User: The site on bacterial shikimate kinase is a largely helical surface, with a tryptophan, a proline and a leucine set among charged side chains. How can a minibinder cover the greasy parts while satisfying the polar ones?

Target: MTIFLFGVSNVGKTTTGELLSRKLEYDFYDLDEEVKKFYNTTLEDFVNTGSLEERDWKRGRVIDMVMRKKGNKVFSITPIAYPEHFNRYLACEDVLAIELQDSSEHIFDRPVFSDENDHVYKDDDYKNAHRDYYIREIKKDIWAYTPSFLRVKNKFYMDGDSPERVMERIVAEYGLK

Starting binder: MKTVEDLFRFLKENYPQAFDFLAETDFSDEELVQPLREILSRFAKENGLDVEEGFEEFKRLKSAAIAEKREELAAQ

Here is the predicted structure of the unmutated complex.
Amino acid sequence: MTIFLFGVSNVGKTTTGELLSRKLEYDFYDLDEEVKKFYNTTLEDFVNTGSLEERDWKRGRVIDMVMRKKGNKVFSITPIAYPEHFNRYLACEDVLAIELQDSSEHIFDRPVFSDENDHVYKDDDYKNAHRDYYIREIKKDIWAYTPSFLRVKNKFYMDGDSPERVMERIVAEYGLK
Amino acid sequence: MKTVEDLFRFLKENYPQAFDFLAETDFSDEELVQPLREILSRFAKENGLDVEEGFEEFKRLKSAAIAEKREELAAQ
């Protein structure tokens, strides 16, 4: 079984995916990490090379590679503007595709980094001083990726819950074991 | 989902945050219109619809919904 997690940047796909994979004892894949490994590149170099269409095609090749691996998976998918690179998997019986959603305000208010050993390292003063600007940018991002996520059947509204609470709600809603 | 009305209702129900943002936009801004054109292009291709007719119908539905809301508020 493969669980795809879709959603806009900073919605919490990777954090939720890691918790979900540990809870279910599934393998975890993050598309950005797999792209770095497959193409032997940094994300900085990758995003500055070629067109968005070319980059999404390359992302599609990595999705195909991960989907050929055996075992149950949780797969966090970097926002892809060209959904033809994942659409064929959405109809598979052994695939659960979930779009994680939240309000622009909840996304803005989420901690970017949280670790008891390293502390949260974010520019809170600058970020809070520019709240209206960042909330509008998040709304633009949500709108820009709406066409790509249109056919992802399961829409999951996080409602500002903690990653642990979101993971528990996903397990309960979809009856995951 | 077969008609542009079905698509309009679907977006209101499943993407309220994106739909509210779209409702605040002026369609004269091509950058903000582009995601709607992409949605309609894919939808029309699947349903054998004319993309430009679909776009004009979507704009009419949006305008009608805004006008209906204003009439309701004015009647309070």

Model: Burying hydrocarbon generally helps, while burying a charge without a partner is costly. The structures and binding outcomes here are all computed, not measured. Every swap is on the 76-residue binder, and any residue named with a higher number is the target's. Each design is built on and compared with the reference, the best one so far.

User: Binder loop residue Tyr15 hydrogen-bonds to target Glu99 and Lys155, Gln17 touches Tyr157, Pro35 rests on Trp143, Ala144 and Pro147, and Glu46 pairs with Arg151. Does Y15I/Q17M/P35L/E46Q weaken binding?

Model: Yes, it is predicted to, severely, and the binder cannot be placed reliably. Isoleucine lacks tyrosine's hydrogen-bonding hydroxyl, a plausible cost, but any of the swaps could contribute.

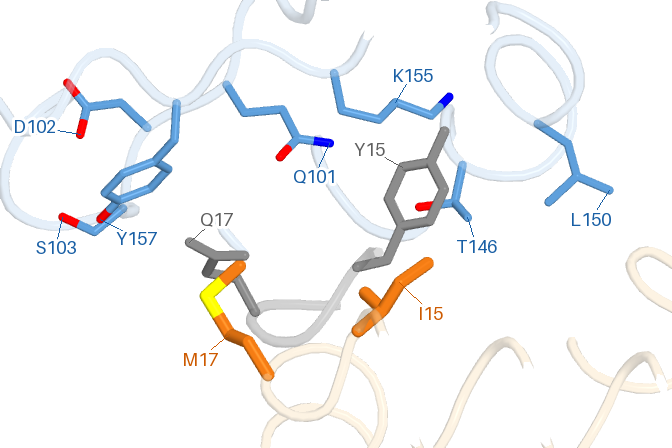
Y15I/Q17M laid onto the earlier pose near Thr146, Lys155 and Tyr157, with old side chains gray, new ones orange and target residues blue. Dashes in these pictures mark polar contacts in a single prediction; the text counts only contacts that most of the models share.

User: In helix 3, Ile39 lies against Trp143 and Pro147, and Arg42 bonds to the backbones of Ala81 and Pro147. Is Q17H/I39V/R42K/E46Q better, worse or a tie?

Model: Worse, by prediction, with an uncertain placement. Even conservative swaps may sacrifice something: valine has less reach, and lysine fewer hydrogen-bond donors.

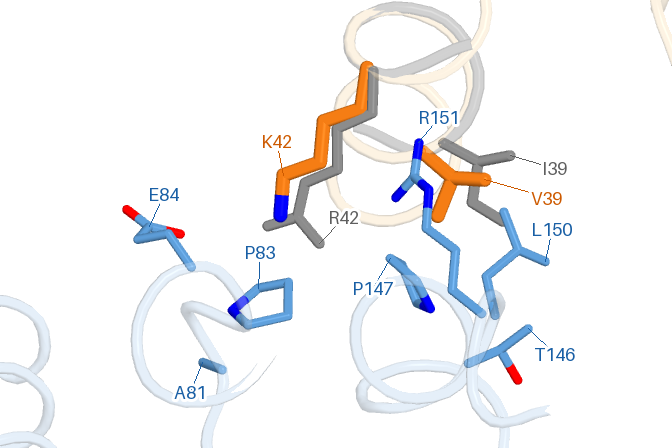
I39V/R42K laid onto the earlier pose near Ala81, Pro147 and Arg151.

User: Asn14 in helix 1 has a backbone hydrogen bond with Gln101, and Phe21 in helix 2 leans on Lys139 and Trp143. Will N14R/F21E engage the target more strongly?

Model: No, the modelled binding is far weaker, and no dependable arrangement emerges. Putting a carboxylate where a ring covers tryptophan is the likelier cause, though it is not isolated.

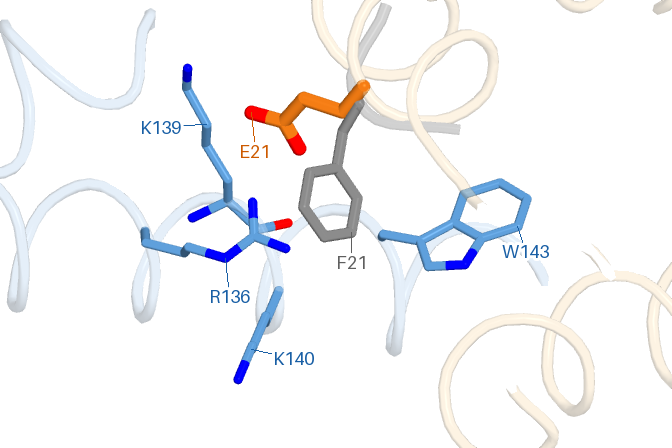
F21E laid onto the earlier pose beside Lys139, Lys140 and Trp143.

User: Does I39Y alone, at that contact with Trp143 and Pro147, make the binder stickier?

Model: No, it is predicted to be less sticky. Its contacts are unresolved, but tyrosine may be too bulky for the space isoleucine fills.

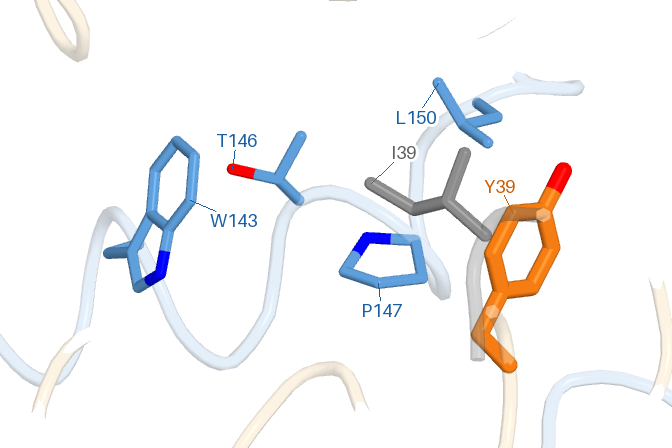
I39Y beside Trp143, Pro147 and Leu150.

User: N14Y/L36M/R42Y/E46H changes Leu36, which touches Trp143, along with the partners of Gln101, Ala81 and Arg151. True or false: it binds less tightly than the reference.

Model: False; computed binding is roughly equal, so the reference stays. Tyr14 keeps the backbone bond and Met36 still meets Trp143. Tyr42 lies against Arg151, while His46 has no lasting partner. New packing, including Ile39 against Leu150, may offset the lost polar bonds.

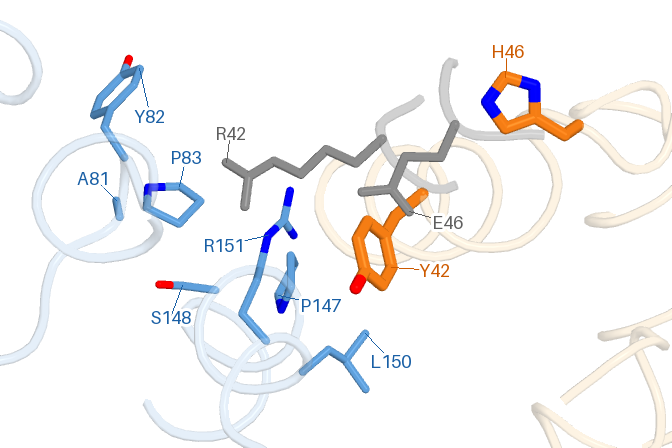
R42Y/E46H near Pro83, Pro147 and Arg151.

User: Tyr15 also contacts Thr146 and bonds to the Phe149 backbone, while Phe21 covers Lys139 and Trp143. Should Y15G/F21Q count as a gain-of-binding variant?

Model: No, it shows a large predicted loss, with no trustworthy placement. Removing both rings probably strips away much of the buried surface, though their shares cannot be separated.

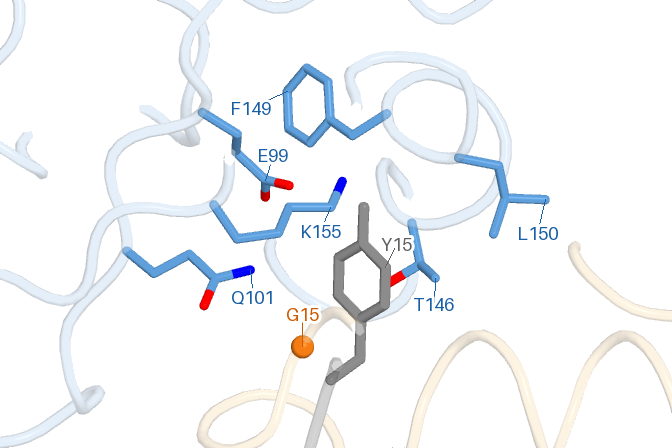
Y15G near Glu99, Phe149 and Lys155.

User: With Leu36 on Trp143 and Arg42 bonded to the target backbone, does L36A/R42E weaken binding?

Model: No, it strengthens predicted binding and becomes the reference. Ala36 still reaches Trp143, Glu42 forms a salt bridge with Arg151, and Gln17 gains contact with Ile142. Either the charge pair or extra room around the tryptophan could be responsible.

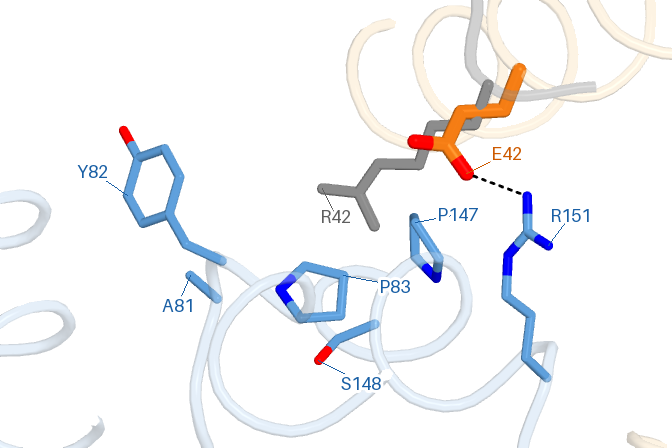
R42E near Ala81, Pro147 and Arg151.

User: Glu24 in helix 2 now pairs with Lys139. Leu32 has a backbone hydrogen bond with Trp143, which Ala36 also touches, and Phe58 in helix 4 has no regular target contact. How would you tag E24D/L32I/A36Y/F58N: better, worse or tie?

Model: Worse, by a wide predicted margin, and the docking is unclear. Tyr36 may crowd Trp143, and losing Phe58 could unsettle the binder's own fold.

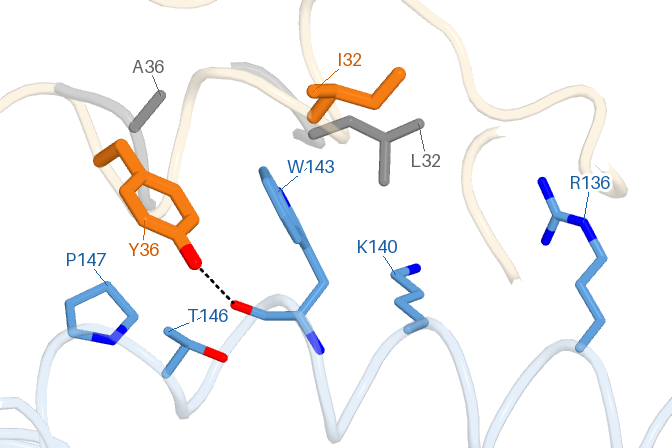
A36Y/L32I near Lys140, Trp143 and Pro147.

User: In helix 2, Gln17 meets Ile142, and Ala18 and Leu22 meet Trp143. Glu38 in helix 3 touches Pro147. Will Q17D/A18G/L22M/E38M engage more strongly?

Model: Yes, more strongly in the prediction, and it is carried forward. Asp17 hydrogen-bonds to the side chain and backbone of Ser104 and touches Lys139. Gly18 only grazes the target, while Met22 and Met38 keep their predecessors' partners. The new bonds may outweigh contacts lost at Phe10 and Tyr15, and methionine may suit the nonpolar Pro147 better than glutamate does.

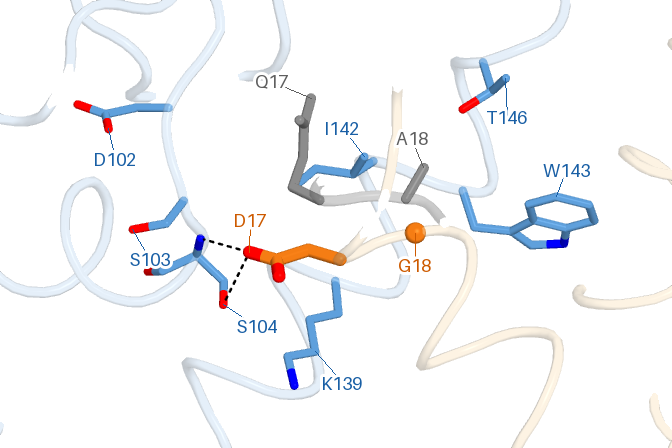
Q17D/A18G near Ser104, Lys139 and Trp143.

User: Phe21 now lies along Arg136, Lys139 and Lys140, and Ile39 nestles among Trp143, Thr146, Pro147 and Leu150. Does F21L/I39Y make the binder stickier?

Model: No, it is expected to be far less sticky, and its position is uncertain. Tyr39 is already unfavorable alone in the starting binder, and the smaller Leu21 may add to the loss.

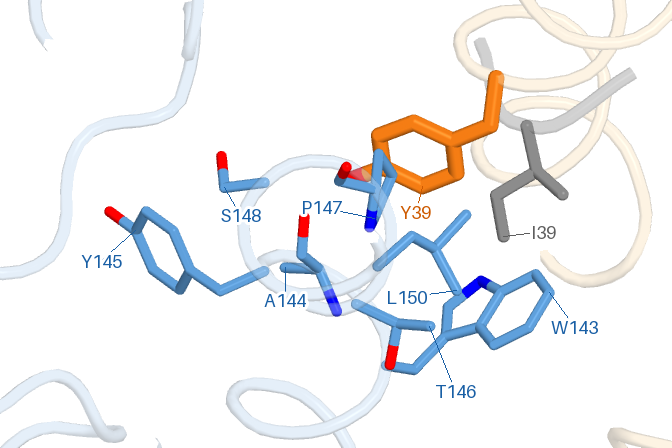
I39Y laid onto the earlier pose among Trp143, Thr146, Pro147 and Leu150.

User: Glu42 pairs with Arg151, and Glu71 in helix 4 has no stable target partner. True or false: E42R/E71A binds less tightly than the reference.

Model: False; it is predicted to bind more tightly and takes over as the reference. Arg42 bonds to the Pro147 backbone and lies against Arg151, and Phe10 regains Leu150. Yet like charges approach, Arg42 to Arg151 and Asp17 to Glu105, so the contacts explain this only partly. Evidently the salt bridge is dispensable, which hints that Ala36 contributes to the earlier gain.

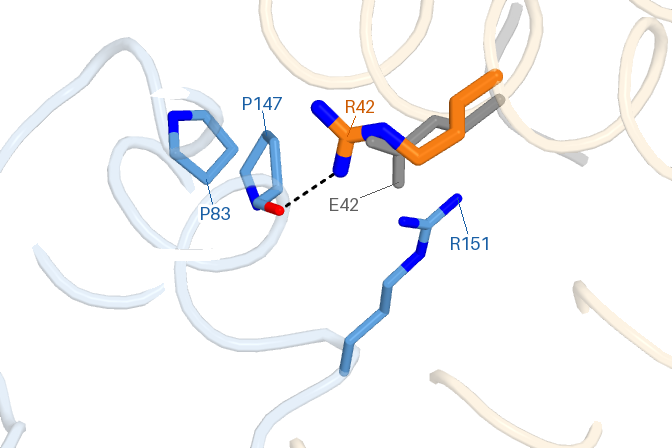
E42R beside Pro83, Pro147 and Arg151.

User: Tyr15 still bonds to Glu99 and Lys155, Glu24 now lacks a consistent partner, Leu32 meets Lys140 and Trp143, and Ala36 touches Trp143. Is Y15A/E24F/L32F/A36L a gain-of-binding variant?

Model: No, computed binding drops sharply, leaving no credible arrangement. Losing the tyrosine's hydrogen bonds is a likely reason, perhaps compounded by added bulk near Trp143.

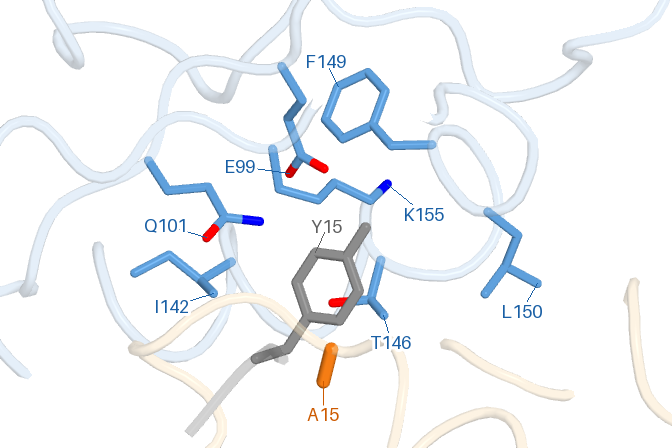
Y15A near Glu99, Thr146 and Lys155.

User: Asn14 retains its backbone bond with Gln101. Does N14K weaken binding?

Model: No, it strengthens modelled binding, and the swap is kept. Lys14 merely brushes Gln101, so although the gain belongs to this swap, the contacts do not explain it.

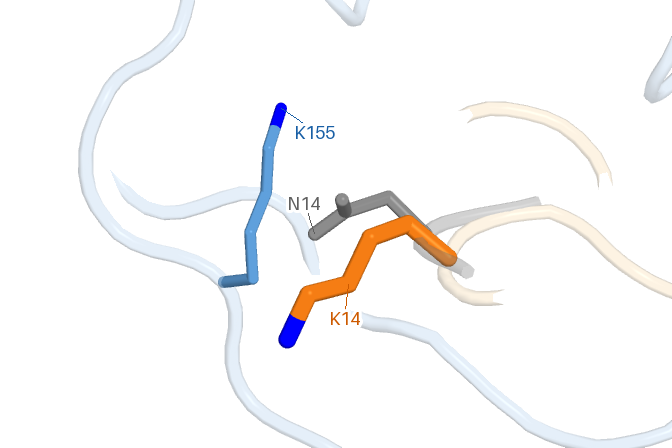
N14K with target Lys155.

User: Phe10 in helix 1 rests on Leu150, and Met38 on Pro147. Tag F10N/M38Y as better, worse or tie.

Model: Worse, as predicted binding goes. Tyr38 contacts Pro83 and Pro147 and hydrogen-bonds to Glu84, but Asn10 hardly reaches Leu150. Uncovering that leucine may cost more than the new contacts repay.

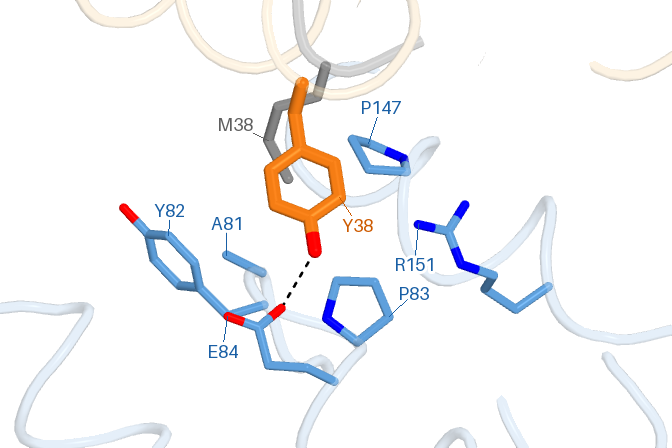
M38Y near Pro83, Glu84 and Pro147.

User: Phe10 covers Leu150 and Leu32 has its backbone bond with Trp143. Asp6 in helix 1 and Ile66 in helix 4 make no persistent target contact. Will D6E/F10Y/L32V/I66V engage more strongly?

Model: Yes, it is predicted to, making it the reference. Tyr10 and Val32 preserve those interactions, and Glu6 and Val66 remain without target partners. With the contacts unchanged, the source of the gain is unclear.

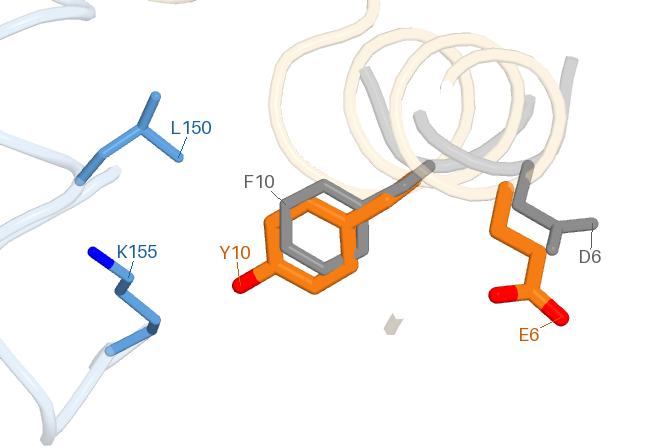
F10Y/D6E with target Leu150 and Lys155.

User: Tyr10 sits on Leu150, Asp17 bonds to Ser104, and Phe21 and Ala36 both meet Trp143. Does Y10S/D17S/F21M/A36G make the binder stickier?

Model: No, much less sticky by prediction. Ser10, Ser17 and Gly36 lose their hold, and the binder shifts. Met21 touches Lys139, Ile142 and Trp143, Phe27 reaches Lys139 and Lys140, and Glu31 pairs with Arg136, but Pro35 leaves Trp143 and Pro147. Trimming several contacting side chains together probably removes the support for the earlier fit.

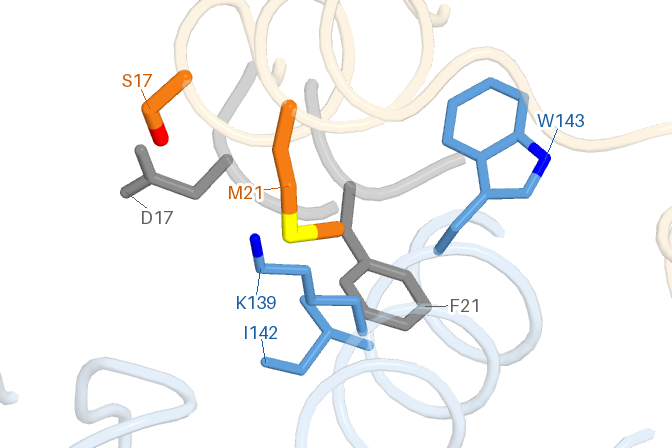
F21M/D17S near Lys139, Ile142 and Trp143, with the old binder laid onto the new pose.

User: In helix 1, Leu11 presses on Leu150 and Lys14 skims Gln101. True or false: L11N/K14H binds less tightly than the reference.

Model: True, it is predicted to bind far less tightly. His14 still skims Gln101, but Asn11 leaves Leu150 and only grazes Trp143 and Thr146. Tyr15 also loses its contacts with Phe149 and Leu150, suggesting that Leu11 both covers a nonpolar patch and helps seat the tyrosine, though His14 may share the blame.

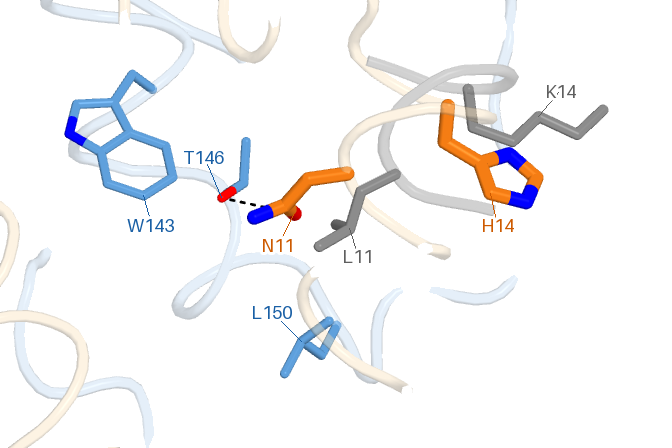
L11N/K14H with target Trp143, Thr146 and Leu150.

User: Which design comes out best overall?

Model: The one formed by adding D6E/F10Y/L32V/I66V, which is predicted to bind far better than the start. In total it carries D6E/F10Y/N14K/Q17D/A18G/L22M/L32V/L36A/E38M/I66V/E71A.

Final binder: MKTVEELFRYLKEKYPDGFDFMAETDFSDEEVVQPARMILSRFAKENGLDVEEGFEEFKRLKSAAVAEKRAELAAQ

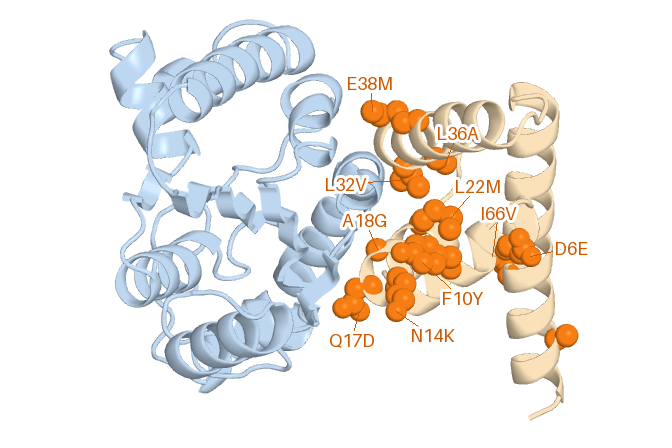
The whole final complex, with the target pale blue, the binder pale orange and side chains that differ from the start as orange spheres.

User: So what does this target want from a binder?

Model: The predictions favor closely fitted nonpolar cover over target Trp143, Pro147 and Leu150. On the binder, that means an aromatic ring at 10 and leucine at 11 against Leu150, with Phe21, Met22, Pro35 and a small Ala36 around Trp143. Met38 lies on Tyr82 and Pro147, and the branched Ile39 spans the patch.

At the edges they favor matched polar partners: Tyr15 for Glu99, Lys155 and the Phe149 backbone, Asp17 for Ser104, and Glu31 for Lys140. Lysine is preferred over asparagine at 14 for unclear reasons, and position 42 accepts either charge.

The clearest thing to avoid is tyrosine at 39. The predictions also disfavor removing the rings at 15 or 21, small polar residues at 10 or 11, and tyrosine or glycine at 36, although those warnings rest on designs with several swaps at once.